The starting design is a 67-residue helical minibinder set against the sigma subunit of a eukaryotic AP complex.

Target sequence: MIRFLLIQNKLGRTRLAKYFVHYDADQRHQLEKEVHRLVIGRNVKQTNFIEFRSHKIIYRRYAGLYFTICCDLNDNELAMLEAIHLFVETLNTYFETVCELNLIFDFHKVNLICDEVFLAGEIQETSKEVIINHVSQIDKF

Starting binder: SRERRRVLKKVNKEIDNIEDPEAYDRFFDLIEEYALNGSEEAFRRIIELTEEIGVDPKLVELLKALQ

Its first two helices cover the target's hydrophobic Leu101, Ile104 and Phe105. Around this patch, binder Arg4 pairs with target Asp106, binder Asp29 with target Arg13, and binder Glu32 with target Arg13 and Arg15.

Nothing here is measured; every structure and outcome is computed. Each candidate is compared with the parent sequence, the best design so far, and its swaps are kept only if it comes out ahead.

## Candidate 1

The swaps p.Arg4Glu + p.Phe28Ile + p.Glu32Asp + p.Ala35Leu alter partners of target Asp106, Leu101, the two arginines and Phe105, respectively. Against the parent sequence, the candidate likely loses on binding. Binder Glu4 and the shorter Asp32 form no salt bridges, a plausible cause, while Ile28 retains only target Leu101.

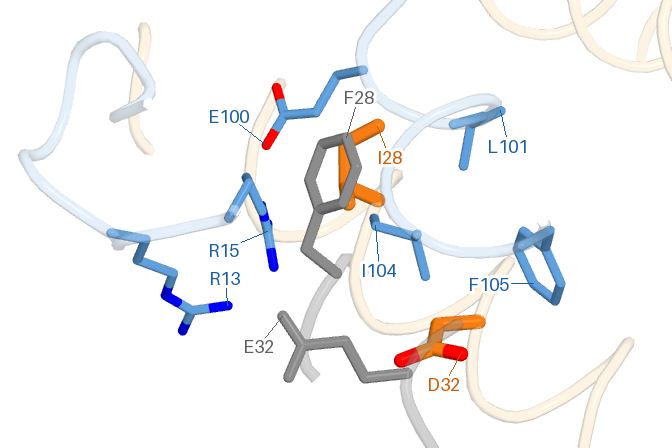
Swaps p.Phe28Ile + p.Glu32Asp near target Arg13, Arg15, Leu101 and Ile104, with old side chains gray, new ones orange and target residues blue. Each close-up shows one of several predicted models, with close polar atoms joined by dashes; the text goes by what most predictions agree on, which may be fewer bonds.

## Candidate 2

In p.Asn12Glu + p.Asp29Ser + p.Lys58Val, binder Asn12 hydrogen-bonds to the backbone of target Glu100 and Leu101, Asp29 pairs with target Arg13, and Lys58 is free. The predicted advantage goes to the parent sequence, by far. Binder Glu12 keeps the backbone bonds but brings negative charge beside target Glu100, probably a repulsive pairing.

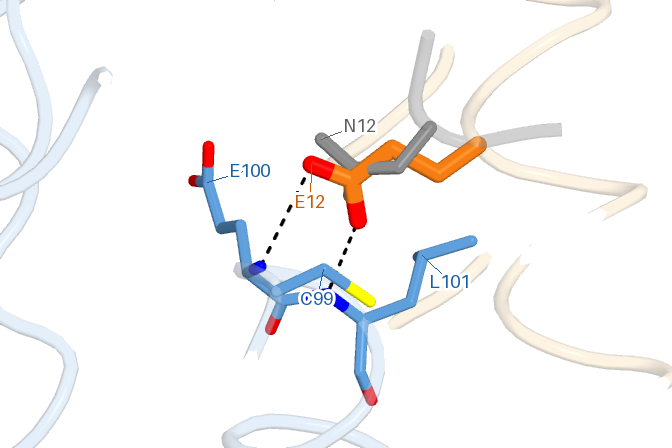
The p.Asn12Glu swap beside target Cys99, Glu100 and Leu101.

## Candidate 3

The set p.Asn12Ile + p.Pro21Lys + p.Ile31Glu again changes binder Asn12, along with Pro21, which grazes target Leu11, and Ile31, which rests on target Ile104 and Phe105. Predicted binding is judged much worse. No reliable pose emerges, so the cause is uncertain, though charge at a hydrophobic contact could be costly.

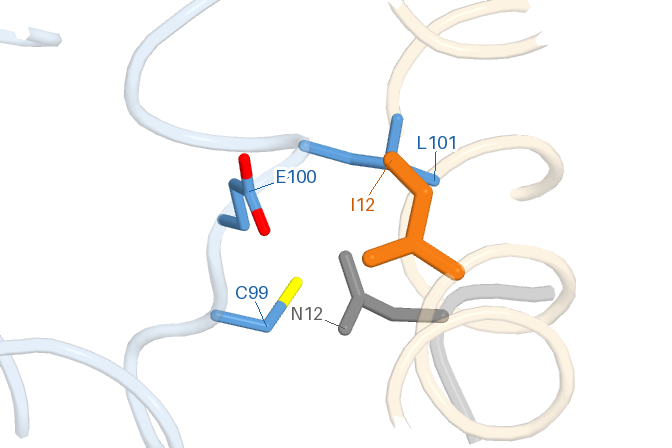
The p.Asn12Ile swap, overlaid on the earlier pose, near target Cys99, Glu100 and Leu101.

## Candidate 4

In p.Asp16Glu + p.Pro21Asp + p.Phe28Ile, binder Asp16 is free, Pro21 skims target Leu11, and Phe28 covers target Glu100, Leu101 and Ile104. This variant is predicted to bind better and becomes the parent sequence. Binder Asp21 forms a salt bridge with target Lys10, which may outweigh the smaller reach of Ile28 and the lost backbone bonds of Asn12.

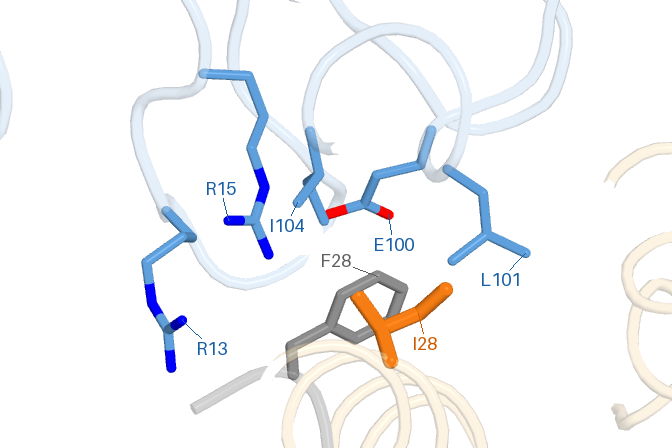
The p.Phe28Ile swap facing target Glu100, Leu101 and Ile104.

## Candidate 5

Next comes p.Asn17Gly + p.Asp25Glu + p.Asp29Thr + p.Leu36Glu. Binder Asn17 is free, Asp25 bonds to target Asn9 and Arg13, Asp29 also pairs with that arginine, and Leu36 touches target Phe105. With these swaps, the design becomes a much weaker binder in the model. Binder Glu25 keeps the salt bridge but misses target Asn9, suggesting that length matters; Gly17 may also loosen its helix.

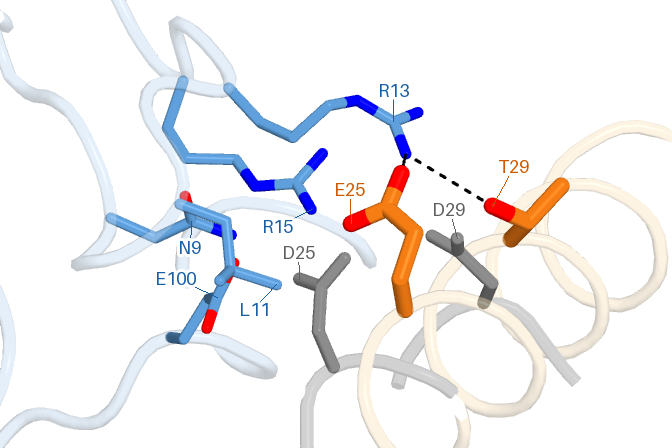
Swaps p.Asp25Glu + p.Asp29Thr near target Asn9, Leu11 and Arg13.

## Candidate 6

Of the binder residues changed by p.Lys13Arg + p.Tyr34Leu + p.Leu36Lys, only Leu36 contacts the target, at Phe105. The candidate likely loses heavily to the parent sequence on binding. None of the new side chains engages the target, and binder Asp25 and Ile28 release target Asn9 and Leu101. The effect may be indirect.

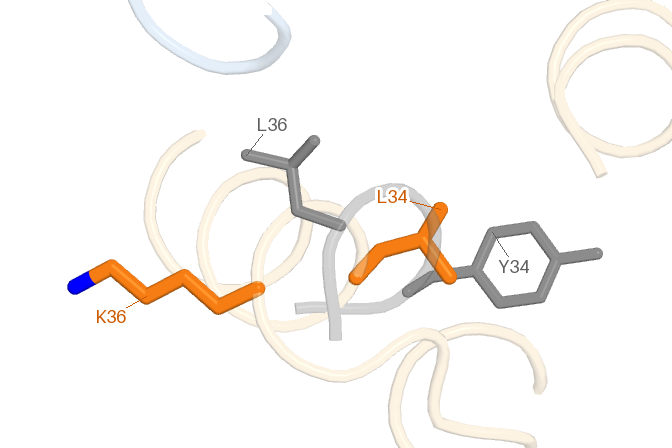
Swaps p.Leu36Lys + p.Tyr34Leu, with the old binder overlaid on the new pose and no target residue near enough to draw.

## Candidate 7

In p.Arg5His + p.Tyr24Asn + p.Asp25Val, binder Arg5 lies on target Tyr94 and Phe95, Tyr24 brushes target Glu100, and Asp25 bonds to target Asn9 and Arg13. The predicted advantage lies firmly with the parent sequence. Binder His5 retains only target Phe95, Asn24 touches nothing, and Val25 packs without bonding. The lost polar contacts probably matter.

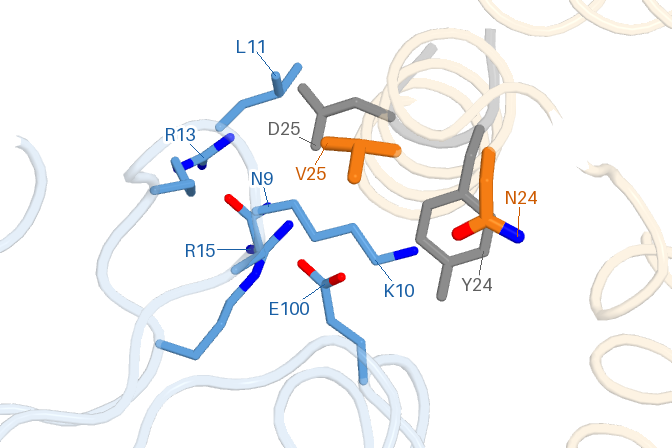
Swaps p.Asp25Val + p.Tyr24Asn near target Asn9, Leu11, Arg13 and Glu100.

## Candidate 8

The swaps p.Asp25Tyr + p.Asp29Asn + p.Leu66Arg replace both acidic partners of target Arg13 and a noncontacting leucine. Computed binding is judged far worse. Binder Tyr25 lies on target Leu11, Asn29 hydrogen-bonds to target Arg13, and Arg66 reaches target Phe105. These apparently cannot compensate for losing both salt bridges.

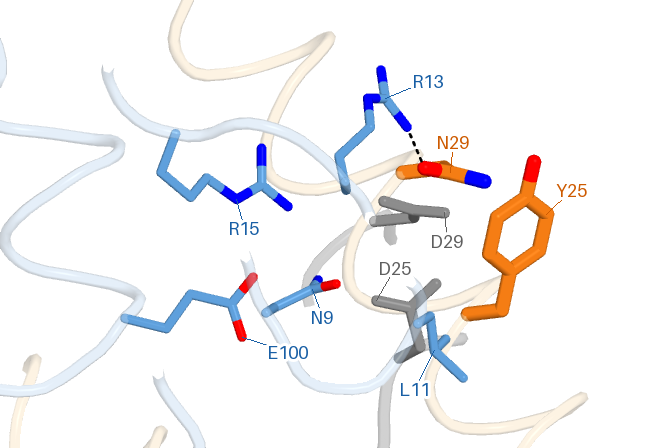
Swaps p.Asp25Tyr + p.Asp29Asn near target Asn9, Leu11 and Arg13.

## Candidate 9

In p.Arg4Glu + p.Arg5Tyr + p.Ile31Pro, binder Arg4 engages target Phe105 and Asp106, Arg5 target Tyr94 and Phe95, and Ile31 target Phe105. The variant is predicted to bind much less well. The pose shifts, and binder Tyr5 hydrogen-bonds to target Asn102 and Asp106. Neither arginine remains to pair with that aspartate, and proline probably distorts helix 2.

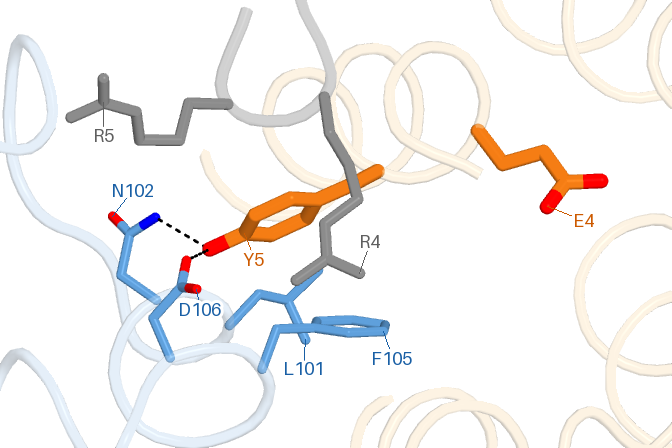
Swaps p.Arg5Tyr + p.Arg4Glu near target Asn102, Phe105 and Asp106, with the old binder overlaid on the new pose.

## Candidate 10

The set p.Arg5Tyr + p.Lys9Val + p.Ile31Tyr + p.Glu32Lys changes partners of target Tyr94, Glu96, Phe105 and Ile104, respectively. Once these are introduced, the design is expected to be a far weaker binder. In a shifted pose, binder Tyr31 spreads across the hydrophobic patch, but Val9 cannot pair with target Glu96, and Lys32 sits near target Arg13 and Arg15, which probably repel it.

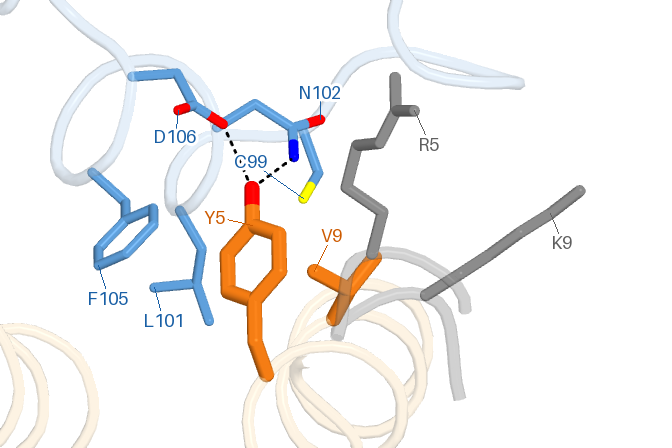
Swaps p.Arg5Tyr + p.Lys9Val near target Cys99, Asn102 and Asp106, with the old binder overlaid on the new pose.

## Candidate 11

In p.Leu8Tyr + p.Val11Thr + p.Glu22Arg, binder Leu8 and Val11 rest on target Leu101, Leu8 also meets target Phe105, and Glu22 grazes target Leu11. Against the parent sequence, the candidate likely loses on binding by a wide margin. Binder Tyr8 extends to target Asn102 and Asp106, while Arg4 leaves target Phe105, perhaps crowded out by the ring.

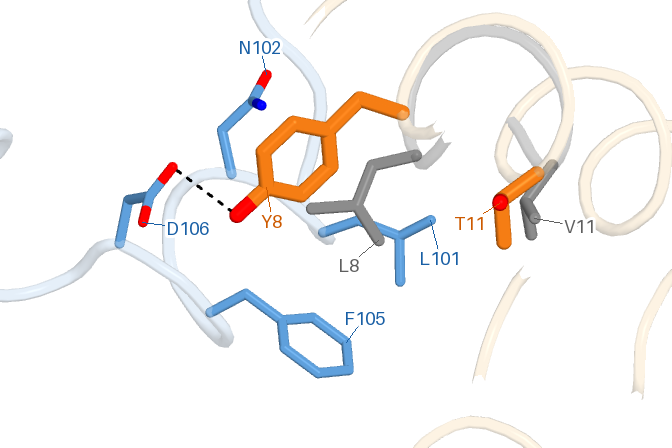
Swaps p.Leu8Tyr + p.Val11Thr near target Leu101, Phe105 and Asp106.

## Candidate 12

The swaps p.Ile28Asn + p.Asp29Glu + p.Glu32Phe alter helix 2 where it meets target Leu101, Arg13 and Ile104, respectively. The parent sequence holds a large predicted advantage. The pose moves, and although binder Glu29 preserves the salt bridge, Asn28 and Phe32 make only glancing contact. Poorer coverage of the hydrophobic patch is a likely reason.

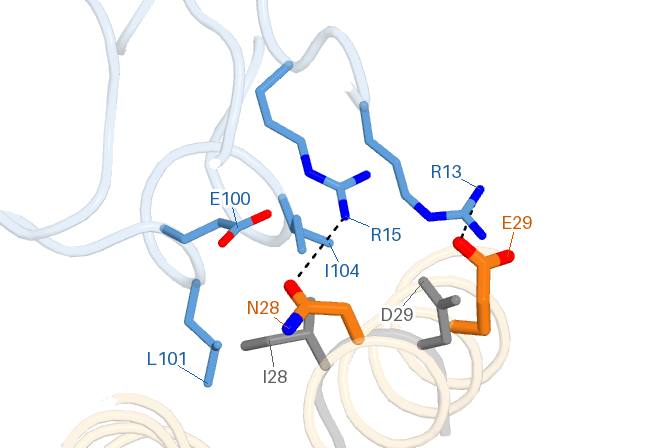
Swaps p.Ile28Asn + p.Asp29Glu near target Arg13, Leu101 and Ile104.

## Candidate 13

In p.Arg4Gln + p.Asp29Asn + p.Glu32Tyr, the old residues pair with target Asp106, pair with target Arg13 and rest on target Ile104, respectively. Modelled binding is judged much worse. Binder Tyr32 covers target Ile104 and Phe105, but Gln4 and Asn29 form no salt bridges. Removing all these charges together probably costs more than the ring supplies.

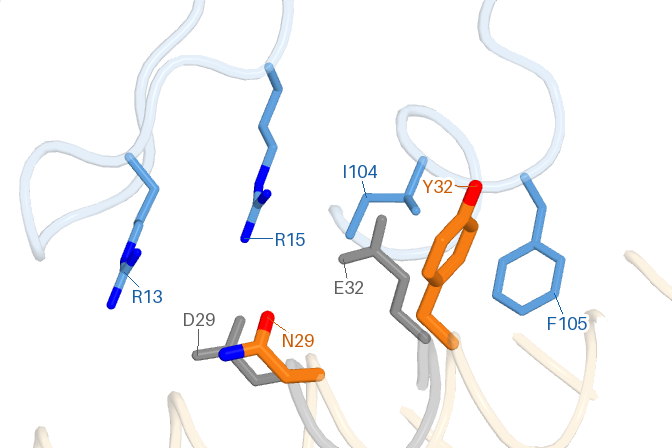
Swaps p.Glu32Tyr + p.Asp29Asn near target Arg13, Ile104 and Phe105.

## Candidate 14

With p.Glu22Phe + p.Asp25Gln + p.Ile28Lys + p.Leu36Ile, the binder changes its light touch on target Leu11, its bonds to target Asn9 and Arg13, and its packing against target Leu101 and Phe105. The variant is predicted to bind far worse. Binder Lys28 pairs with target Glu100, apparently a poor exchange for hydrophobic packing, and Gln25 scarcely reaches the target.

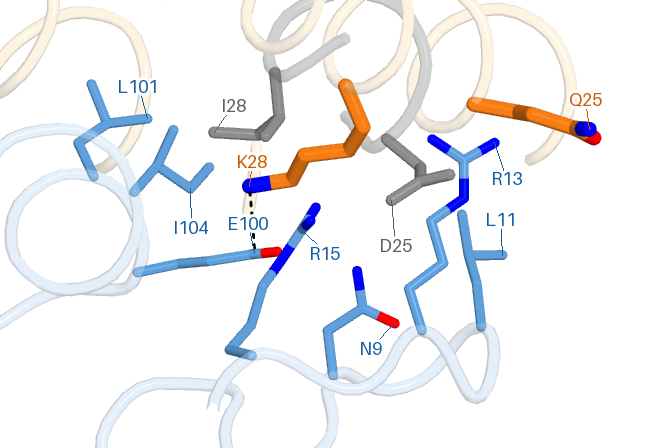
Swaps p.Asp25Gln + p.Ile28Lys near target Arg13, Glu100 and Leu101.

## Candidate 15

The set p.Arg4Val + p.Val11Trp + p.Asp25Ser + p.Leu36Ser replaces partners of target Asp106, Leu101, Arg13 and Phe105, respectively. The design becomes a weaker binder in the prediction. Of the new residues, only Ser25 holds a contact, a hydrogen bond to target Arg13. The pose shifts and binder Arg5 takes over target Asp106, perhaps softening the loss.

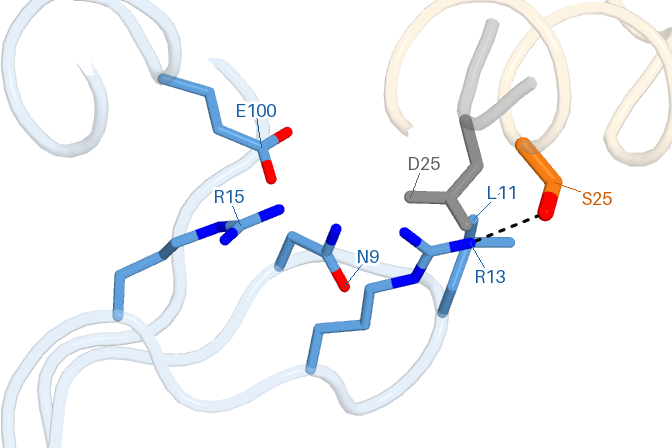
The p.Asp25Ser swap near target Asn9, Leu11 and Arg13.

## Candidate 16

The swaps p.Lys13Arg + p.Arg26Glu + p.Ile53Val fall in helices 1, 2 and 3, at positions without stable target contact. The candidate likely wins on binding and becomes the parent sequence. The new residues also stay clear of the target, but binder Lys9 gains a backbone bond to target Glu96, and Tyr24 bonds to target Glu100. Both bonds also appear in the losing candidate 6, so they hardly explain the gain.

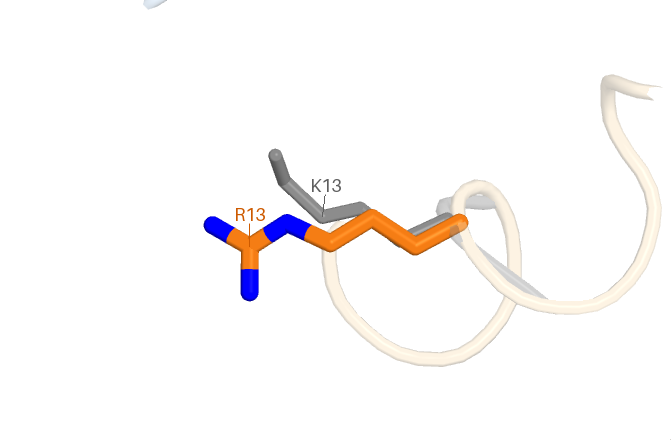
The p.Lys13Arg swap, with no target residue close enough to draw.

## Candidate 17

The set p.Val7Leu + p.Tyr34Leu + p.Glu40Ser likewise changes residues that do not steadily touch the target. The predicted advantage goes to the parent sequence. The replacements make no contacts either, leaving the result unexplained by the interface.

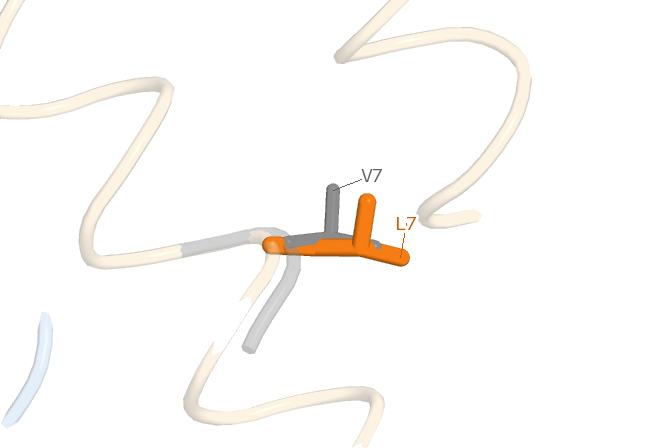
The p.Val7Leu swap, with no target residue within drawing range.

## Candidate 18

In p.Ile18Ser + p.Asp29Ile + p.Tyr34Leu + p.Leu36Lys, binder Ile18 and Tyr34 are free, Asp29 pairs with target Arg13, and Leu36 touches target Phe105. Predicted binding is judged better, and the swaps are kept. The pose shifts: binder Ile29 lies against target Arg13, Leu34 replaces residue 36 on target Phe105, and Arg5 pairs with target Asp106. Since the swaps at 34 and 36 also occur in losing candidates, the benefit probably depends on this combination and pose.

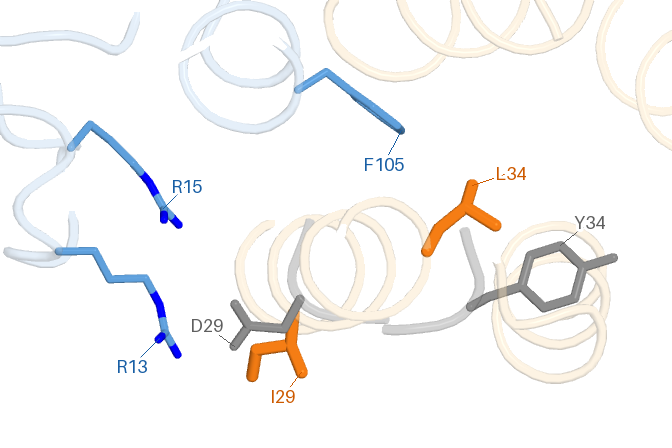
Swaps p.Asp29Ile + p.Tyr34Leu near target Arg13, Arg15 and Phe105.

## The resulting design

The best design overall is candidate 18, which also carries the swaps of candidates 4 and 16. It is predicted to bind far better than the start, with a confidently modelled interface.

Final binder: SRERRRVLKKVNREIENSEDDEAYDEFIILIEELAKNGSEEAFRRIIELTEEVGVDPKLVELLKALQ

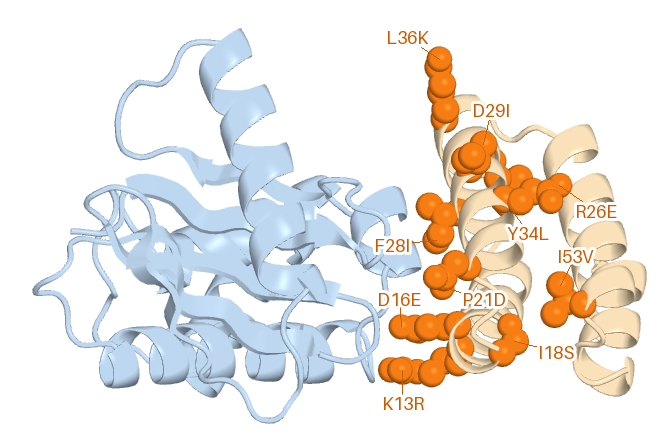
The whole final complex, with the target pale blue, the binder pale orange and side chains that differ from the start as orange spheres.

## What the target wants

Because swaps come in groups, preferences at single positions remain inferences. The predictions favor nonpolar side chains at binder positions 28, 31, 34 and 35, covering target Leu101, Ile104 and Phe105.

Around that patch they favor complementary charge: binder Asp21 for target Lys10, Asp25 for target Arg13, Glu32 for target Arg15, and a helix 1 arginine, finally Arg5, for target Asp106. Every candidate replacing binder Asp25 or Glu32 loses, whereas position 29 can give up its charge for isoleucine. In the final model, binder Lys9, Asn12, Arg13 and Glu16 hydrogen-bond to the target backbone, and Tyr24 to target Glu100.

The predictions disfavor an acid at binder position 12, a base at 32, polar residues at 28, and glutamate or proline at 31. Adding aromatic bulk brings no predicted gain in any candidate that includes it.